A minibinder against a Burkholderiaceae DNA repair protein

The target is a DNA repair protein from Burkholderiaceae, or possibly one domain of it: MNVMTIGGFKAVLSFDPEAEKFRGKFVGLTGEVSFEAADVPALQRAGELALHAFLADCQRRGVAPAWEFTGELTVVIPPRIHEAAAIAAAATGVSLDQWVTEVLQDAAEAAIGPMTR

The starting binder has 74 residues: GLRYRVTTERFPDGETVIELVDDRGDRMAAAFPDEPDAVTVTIADDGRATIEAEYLDDDGEITERVTVTLPPPR

This is the structural model for those sequences.
């Protein structure tokens, strides 16, 4: 499992074999918040400490802790991939935006599991 | 560069609070329970503050490390 939920926020996990440590980094926060520990229970505690410190500062300063995902995304892709996507969308009778949305949803669910609504 | 006044306060319950106050009086802070063995503050050129707390075992090895980069005032 590469994702942990702490305090309602998601963190991406990894293991550093050279340091022999587990690492976590929160995704979707307005600041950079990371943590590490030697085992999973200690990693959970480290994530809670990191999140608490960050949220307390946000509350004190009136800063939003979570990044606002608007759904607007700009990417630069190889021209050949752009053409293939446009053709695939047309062949299935959907807009390029709709086709890309479905592909992204399927890929995200494959990587991190079913998304909540 | 940017200038912050950094203060560290330890409370009787073991909580350690690091507070940064810039020249305009804007404040940032982080709080760590259980008295961390080391706390490091790094200020980026753009005013972002990174606060790192480390907890050690009896052999001096790091058991937990927490790193928080606080959003700049704006």
């Amino acid at each position: 499992m590469n994702v942990m939920t702490i305090g309602g926020f998601k963190a991406v996990l990894s293991f550093d074999p050279e340091a022999e440590k587990f690492r976590g980094k929160f995704v979707g926060l307005t600041g950079e918040v990371s943590f590490e520990a030697a085992d999973v229970p200690a990693l959970q505690r480290a994530g809670e400490l990191a999140l608490h410190a960050f949220l307390a500062d946000c509350q004190r300063r009136g800063v939003a802790p979570a990044w606002e995902f608007t759904g607007e995304l700009t990417v630069v892709i190889p021209p050949r991939i752009h053409e293939a996507a446009a053709i695939a969308a047309a062949a299935t009778g959907v807009s390029l935006d709709q086709w890309v949305t479905e592909v992204l949803q399927d890929a995200a669910e494959a990587a991190i599991g079913p998304m909540t609504r | 560069g940017l200038r912050y006044r950094v203060t560290t306060e330890r409370f009787p319950d073991g909580e350690t609070v690091i507070e940064l106050v810039d020249d305009r009086g804007d404040r940032m802070a982080a709080a760590f329970p259980d008295e961390p063995d080391a706390v490091t503050v790094t200020i980026a050129d753009d005013g972002r503050a990174t606060i790192e707390a480390e907890y050690l075992d009896d052999d001096g090895e790091i058991t937990e490390r927490v790193t928080v980069t606080l959003p700049p005032p704006r």

The site consists of a strand and a neighbouring helix. The binder's sixth strand pairs with the target strand, R65, T67 and T69 making backbone hydrogen bonds to target E36, S34 and E32. The alternating binder residues E64, V66, V68 and L70 face the helix, where target A46, L49, A50, A53 and F54 form a nonpolar surface between R45 at one end and D57, R60 and R61 at the other. The binder's third strand, the loop after it and Y55 also meet this helix.

All structures and changes in binding described here are computed, not measured. Each candidate is made from the best design so far, called the parent, and compared with it.

(1) Swap in Y55K and the design ends up a weaker predicted binder. The parent's tyrosine, on the fifth strand, rests against target L49, while the mutant has no reliably modelled placement. A flexible, charged side chain is probably a poorer cover for leucine than an aromatic ring.

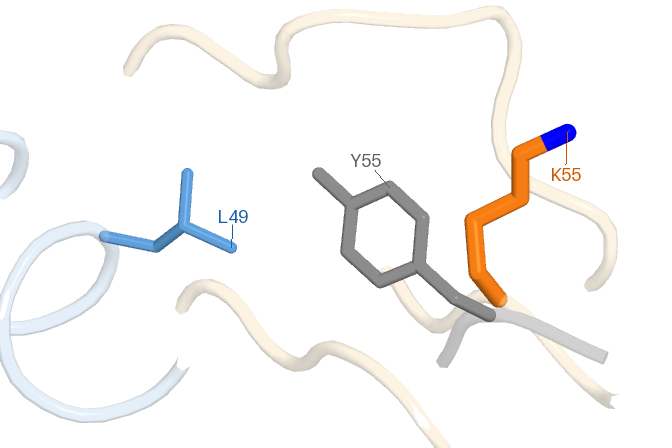
Y55K overlaid on the parent's pose near target L49, with the old side chain gray, the new one orange and the target blue. Each close-up shows one of several predicted models, with close polar atoms joined by dashes; the text goes by what most predictions agree on, which may be fewer bonds.

(2) If V68W is applied, binding is predicted to fall sharply. Binder V68 fits among target V33, A50 and F54, where strand and helix meet. The mutant's position is uncertain, but an indole is plausibly too large to fit there without prying the paired strands apart.

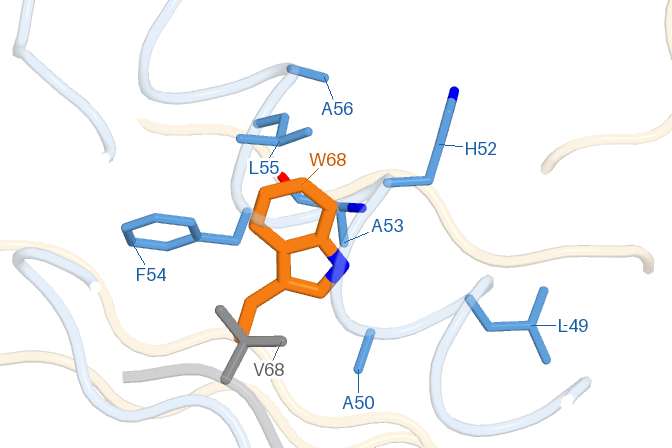
V68W overlaid on the parent's pose, beside the target helix from L49 to A56.

(3) Introducing I62V is expected to leave binding about the same. This loop isoleucine only grazes target K21, and the valine hydrogen-bonds to that lysine through its backbone. The extra bond brings no evident advantage, and the parent is kept.

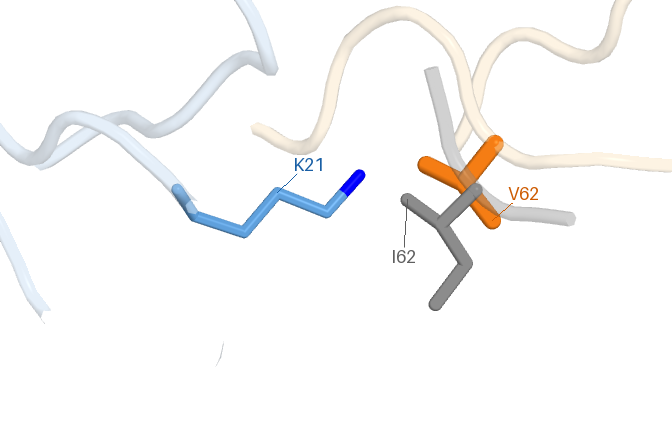
I62V beside target K21.

(4) With L70W swapped in, the design is predicted to bind much like the parent. Tryptophan keeps the leucine's contact with target D57 and adds a hydrogen bond to it. However, binder V68 loses its contact with target A50, and binder P71 its backbone hydrogen bond to target R61. Gain and losses may cancel, and the mutation is not retained.

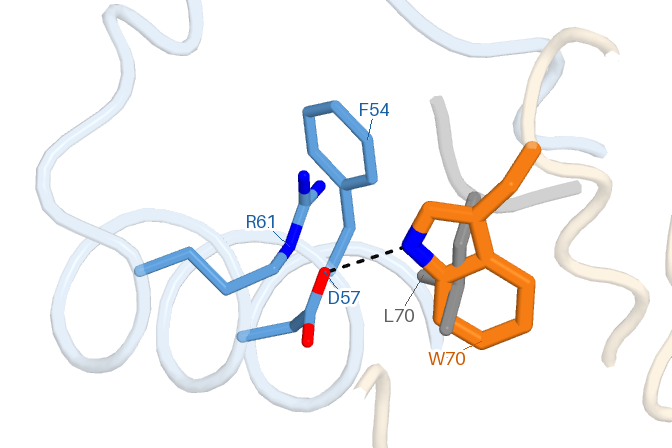
L70W among target F54, D57 and R61.

(5) If L70Q is applied, predicted binding goes down. Glutamine could in principle hydrogen-bond to target D57, against which the leucine lies, but no dependable pose emerges. Since tryptophan is tolerated, the position seems to need nonpolar bulk more than a polar partner for the aspartate.

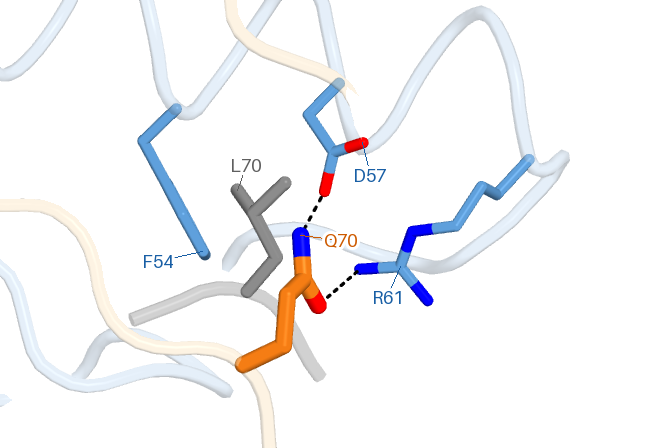
L70Q among target F54, D57 and R61.

(6) Introducing E64D greatly lowers predicted binding. The parent's glutamate lies across target A42 and A46 and forms a salt bridge with R45. The mutant cannot be placed with confidence, but being one methylene shorter, aspartate probably offers less packing surface and holds its charge too near the alanines.

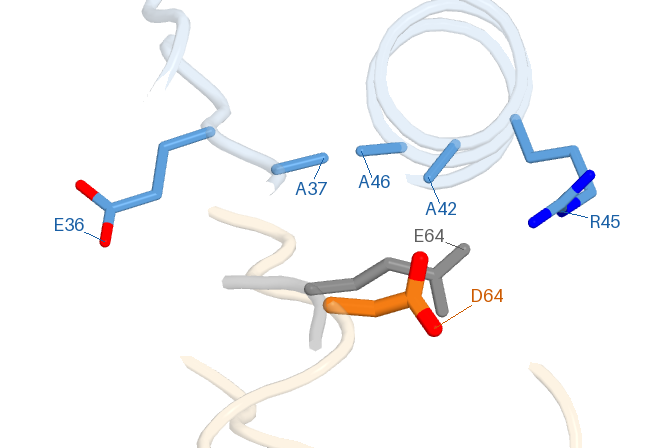
E64D overlaid on the parent's pose, with target A42, R45 and A46.

(7) Swap in P33M and the modelled binder ends up far weaker. The proline, in the loop after the third strand, touches target L49. Methionine is also nonpolar, yet gives no settled complex. A change in loop shape is possible, though the contacts do not explain the loss.

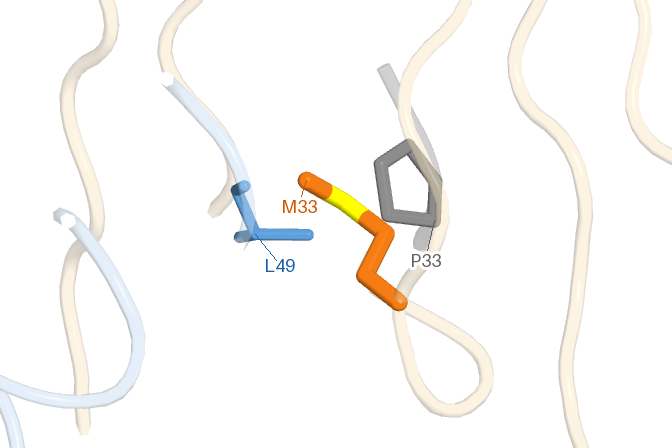
P33M beside target L49.

(8) If R65K is applied, computed binding stays flat. Lysine preserves the backbone hydrogen bond and the packing with target E36 but loses the arginine's salt bridge. That ion pair appears to add little, as is common at protein surfaces, and the parent stands.

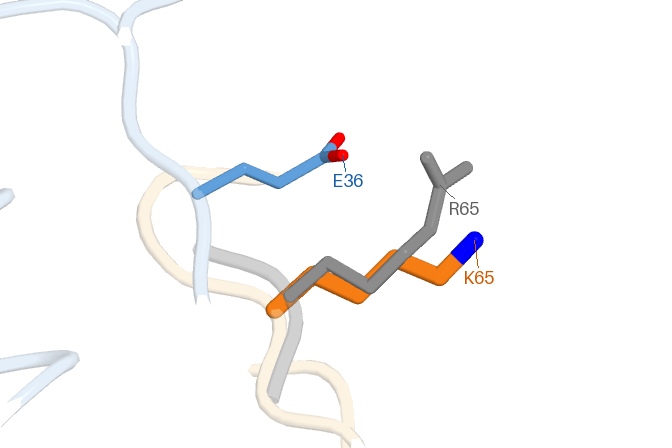
R65K beside target E36.

(9) Introducing E64K is predicted to lower binding severely. A positive charge replaces the carboxylate that pairs with target R45, and the binding geometry becomes uncertain. Repulsion from the arginine is a likely cause, and target A42 and A46 offer an ammonium group little in return.

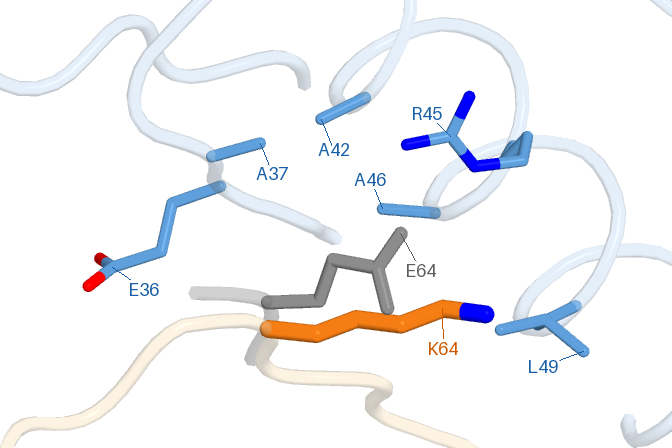
E64K overlaid on the parent's pose, with target A42, R45, A46 and L49.

(10) Swap in A30W+T63I and the result is a weaker predicted binder. In the parent, A30 on the third strand just brushes target A53, and T63 on the sixth lightly meets target E36, A37 and A38. Added bulk may crowd either place, but without a trustworthy pose or single mutants the loss cannot be assigned.

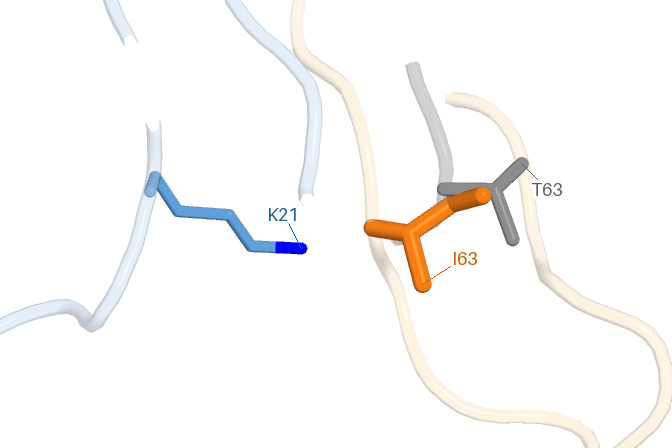
T63I overlaid on the parent's pose, with target K21.

(11) If P33I+P71A is applied, binding is expected to drop steeply. Both prolines lie in binder loops, P33 against target L49 and P71 with its backbone bonded to target R61. The mutant has no well-defined placement. Either loop may lose a useful conformation, and this candidate cannot separate the two.

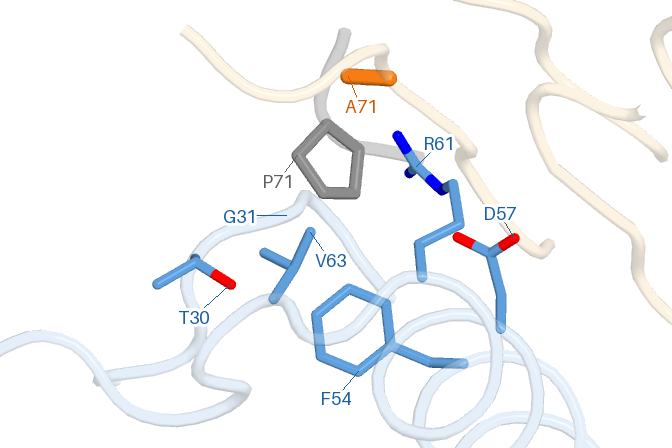
P71A overlaid on the parent's pose, near target T30, G31, F54, D57 and R61.

(12) Introducing Y55A lowers predicted binding by a wide margin. Alanine removes the ring that covers target L49, and the complex is no longer modelled reliably. The loss exceeds that with lysine, perhaps because lysine's methylenes retain some nonpolar reach that a methyl group lacks.

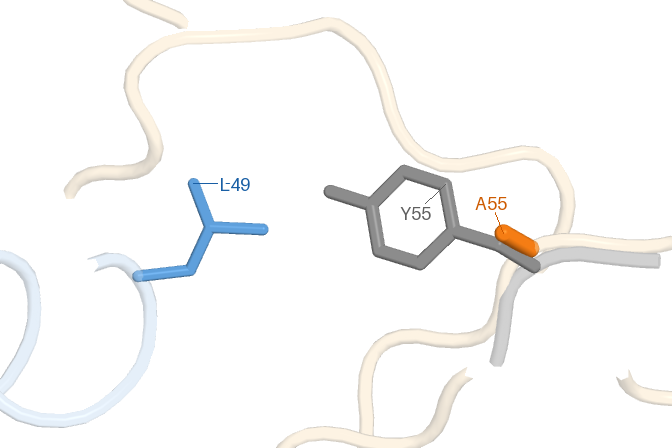
Y55A beside target L49.

(13) With P33I+R65K swapped in, the binder is predicted to be much weaker. Neither the proline's contact with target L49 nor the arginine's with target E36 can be followed into the poorly defined complex. Because R65K alone is neutral, the evidence points to P33I, whose branched side chain may suit this loop badly.

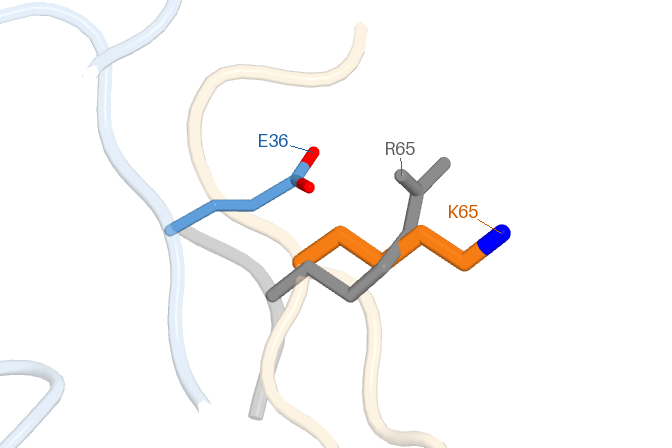
R65K in the double mutant, overlaid on the parent's pose beside target E36.

(14) If D34E is applied, predicted binding goes up greatly, and this candidate becomes the parent. The loop aspartate has no stable contact with the target, whereas glutamate just reaches target R45 and L49. Binder A29 also gains contact with target R60. The added methylene probably brings the negative charge closer to R45, although such light contacts hardly account for so large a gain.

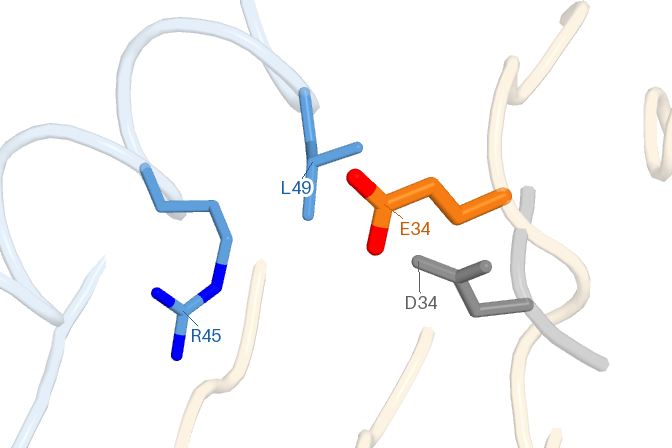
D34E beside target R45 and L49.

(15) Introducing P73A leaves modelled binding intact. Either residue, close to the binder's C terminus, only skims target R61, which suggests a peripheral position. Binder L70 picks up contact with target F54 without apparent benefit, and the mutation is not carried forward.

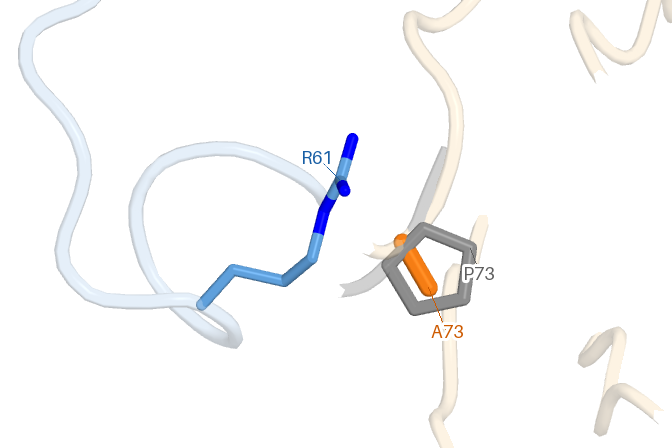
P73A beside target R61.

(16) Swap in P33K and the design is expected to bind about as well as the parent, which is kept. Here the proline touches target L49 and H52, while lysine retains only H52. Proline is therefore not indispensable. Lysine may suit the loop better than methionine or isoleucine, or binder E34 may make the position more forgiving.

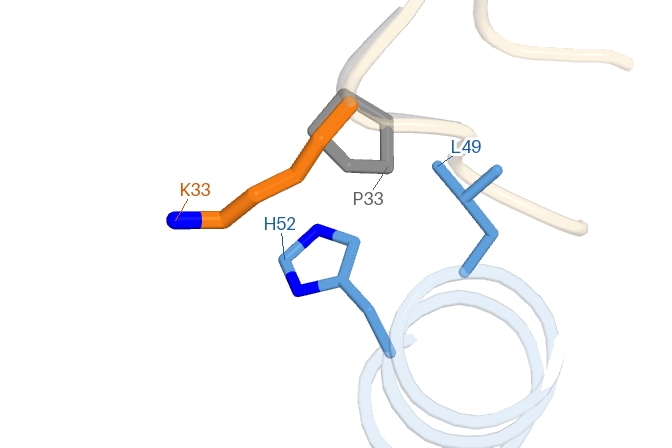
P33K beside target L49 and H52.

(17) If A29T is applied, computed binding rises, and the mutation joins D34E in the parent. The backbone hydrogen bond to target D57 persists, but contact with target R60 is lost, as is that between binder M28 and target R61. These changes do not explain the gain. Threonine's preference for extended conformations may steady the third strand.

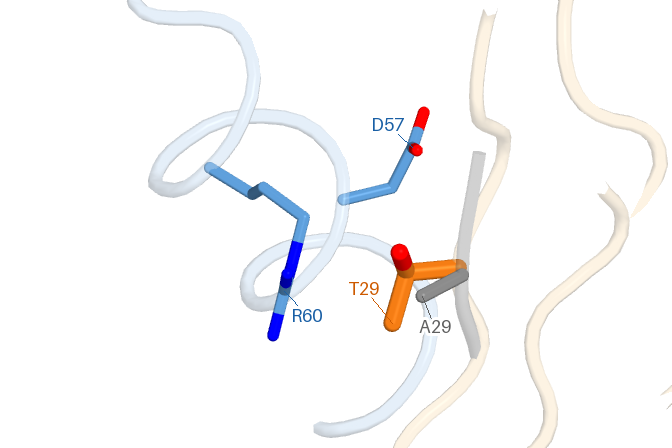
A29T beside target D57 and R60.

(18) Introducing L20I+E64I raises predicted binding, and both mutations are carried forward. Position 20, on the second strand, makes no lasting target contact before or after. I64 gives up the salt bridge but still lies against target A42, R45 and A46, and now reaches L49. The backbones of binder I62 and T63 gain hydrogen bonds to target K21 and A38 respectively, and binder T69 settles against target E32. Nonpolar packing plausibly outweighs the lost ion pair, but neither mutation is tested alone.

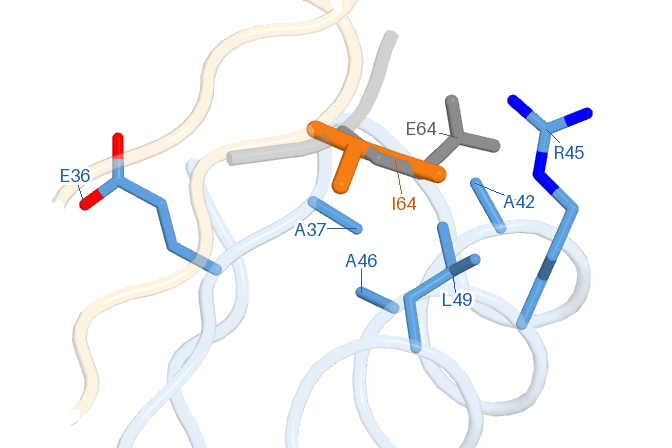
E64I among target A42, R45, A46 and L49.

(19) Swap in R65W+T69F and the design ends up a weaker predicted binder. In the parent, R65 pairs with target E36 and T69 with target E32. The mutant adopts a different pose, with W65 against target E32, F69 against target E36 and both backbone pairings gone. The aromatic pair may favor side-chain contact at the expense of strand pairing, and it is not kept.

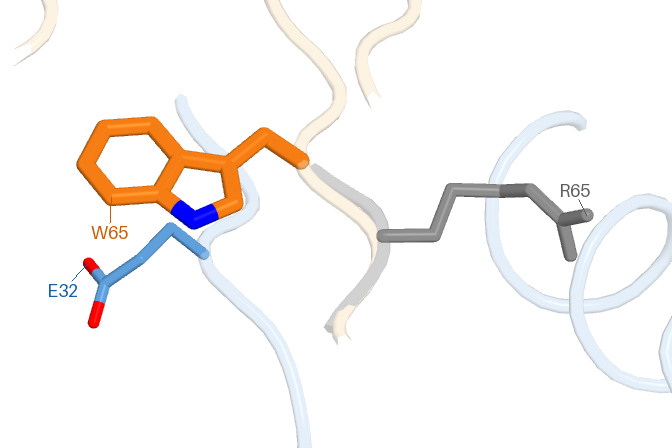
R65W near target E32, with the parent overlaid on the new pose.

The best design is candidate 18, which carries L20I+A29T+D34E+E64I and is predicted to bind far better than the start: GLRYRVTTERFPDGETVIEIVDDRGDRMTAAFPEEPDAVTVTIADDGRATIEAEYLDDDGEITIRVTVTLPPPR

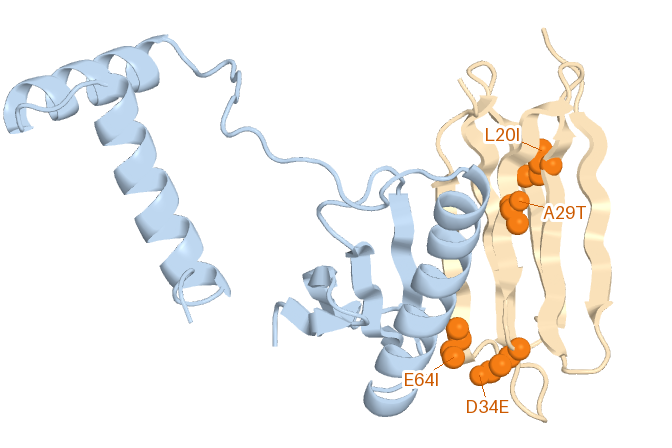
The final complex, with the target pale blue, the binder pale orange and side chains that differ from the start as orange spheres.

The predictions favor a binder that extends the target's sheet and covers the adjoining helix. In the final model, the backbones of binder T63, R65, T67 and T69 pair with target A38, E36, S34 and E32, while binder I64, V66, V68 and L70 form a nonpolar row against the helix. Position 68 appears to need a compact side chain, whereas 70 accepts leucine or tryptophan. Target L49 is best served by a ring at binder position 55, with P33 nearby.

Polar groups are favored at the ends of this surface, where binder E34 and E19 form salt bridges with target R45 and R60 in the final model. Glutamate is preferred to aspartate at binder position 34, and threonine to alanine at 29, whose backbone bonds to target D57. Position 65 takes arginine or lysine. In the binder, the predictions disfavor aspartate or lysine at 64, tryptophan at 68, glutamine at 70, loss of the ring at 55, aromatics at 65 and 69 together and, at least alongside D34, methionine and probably isoleucine at 33.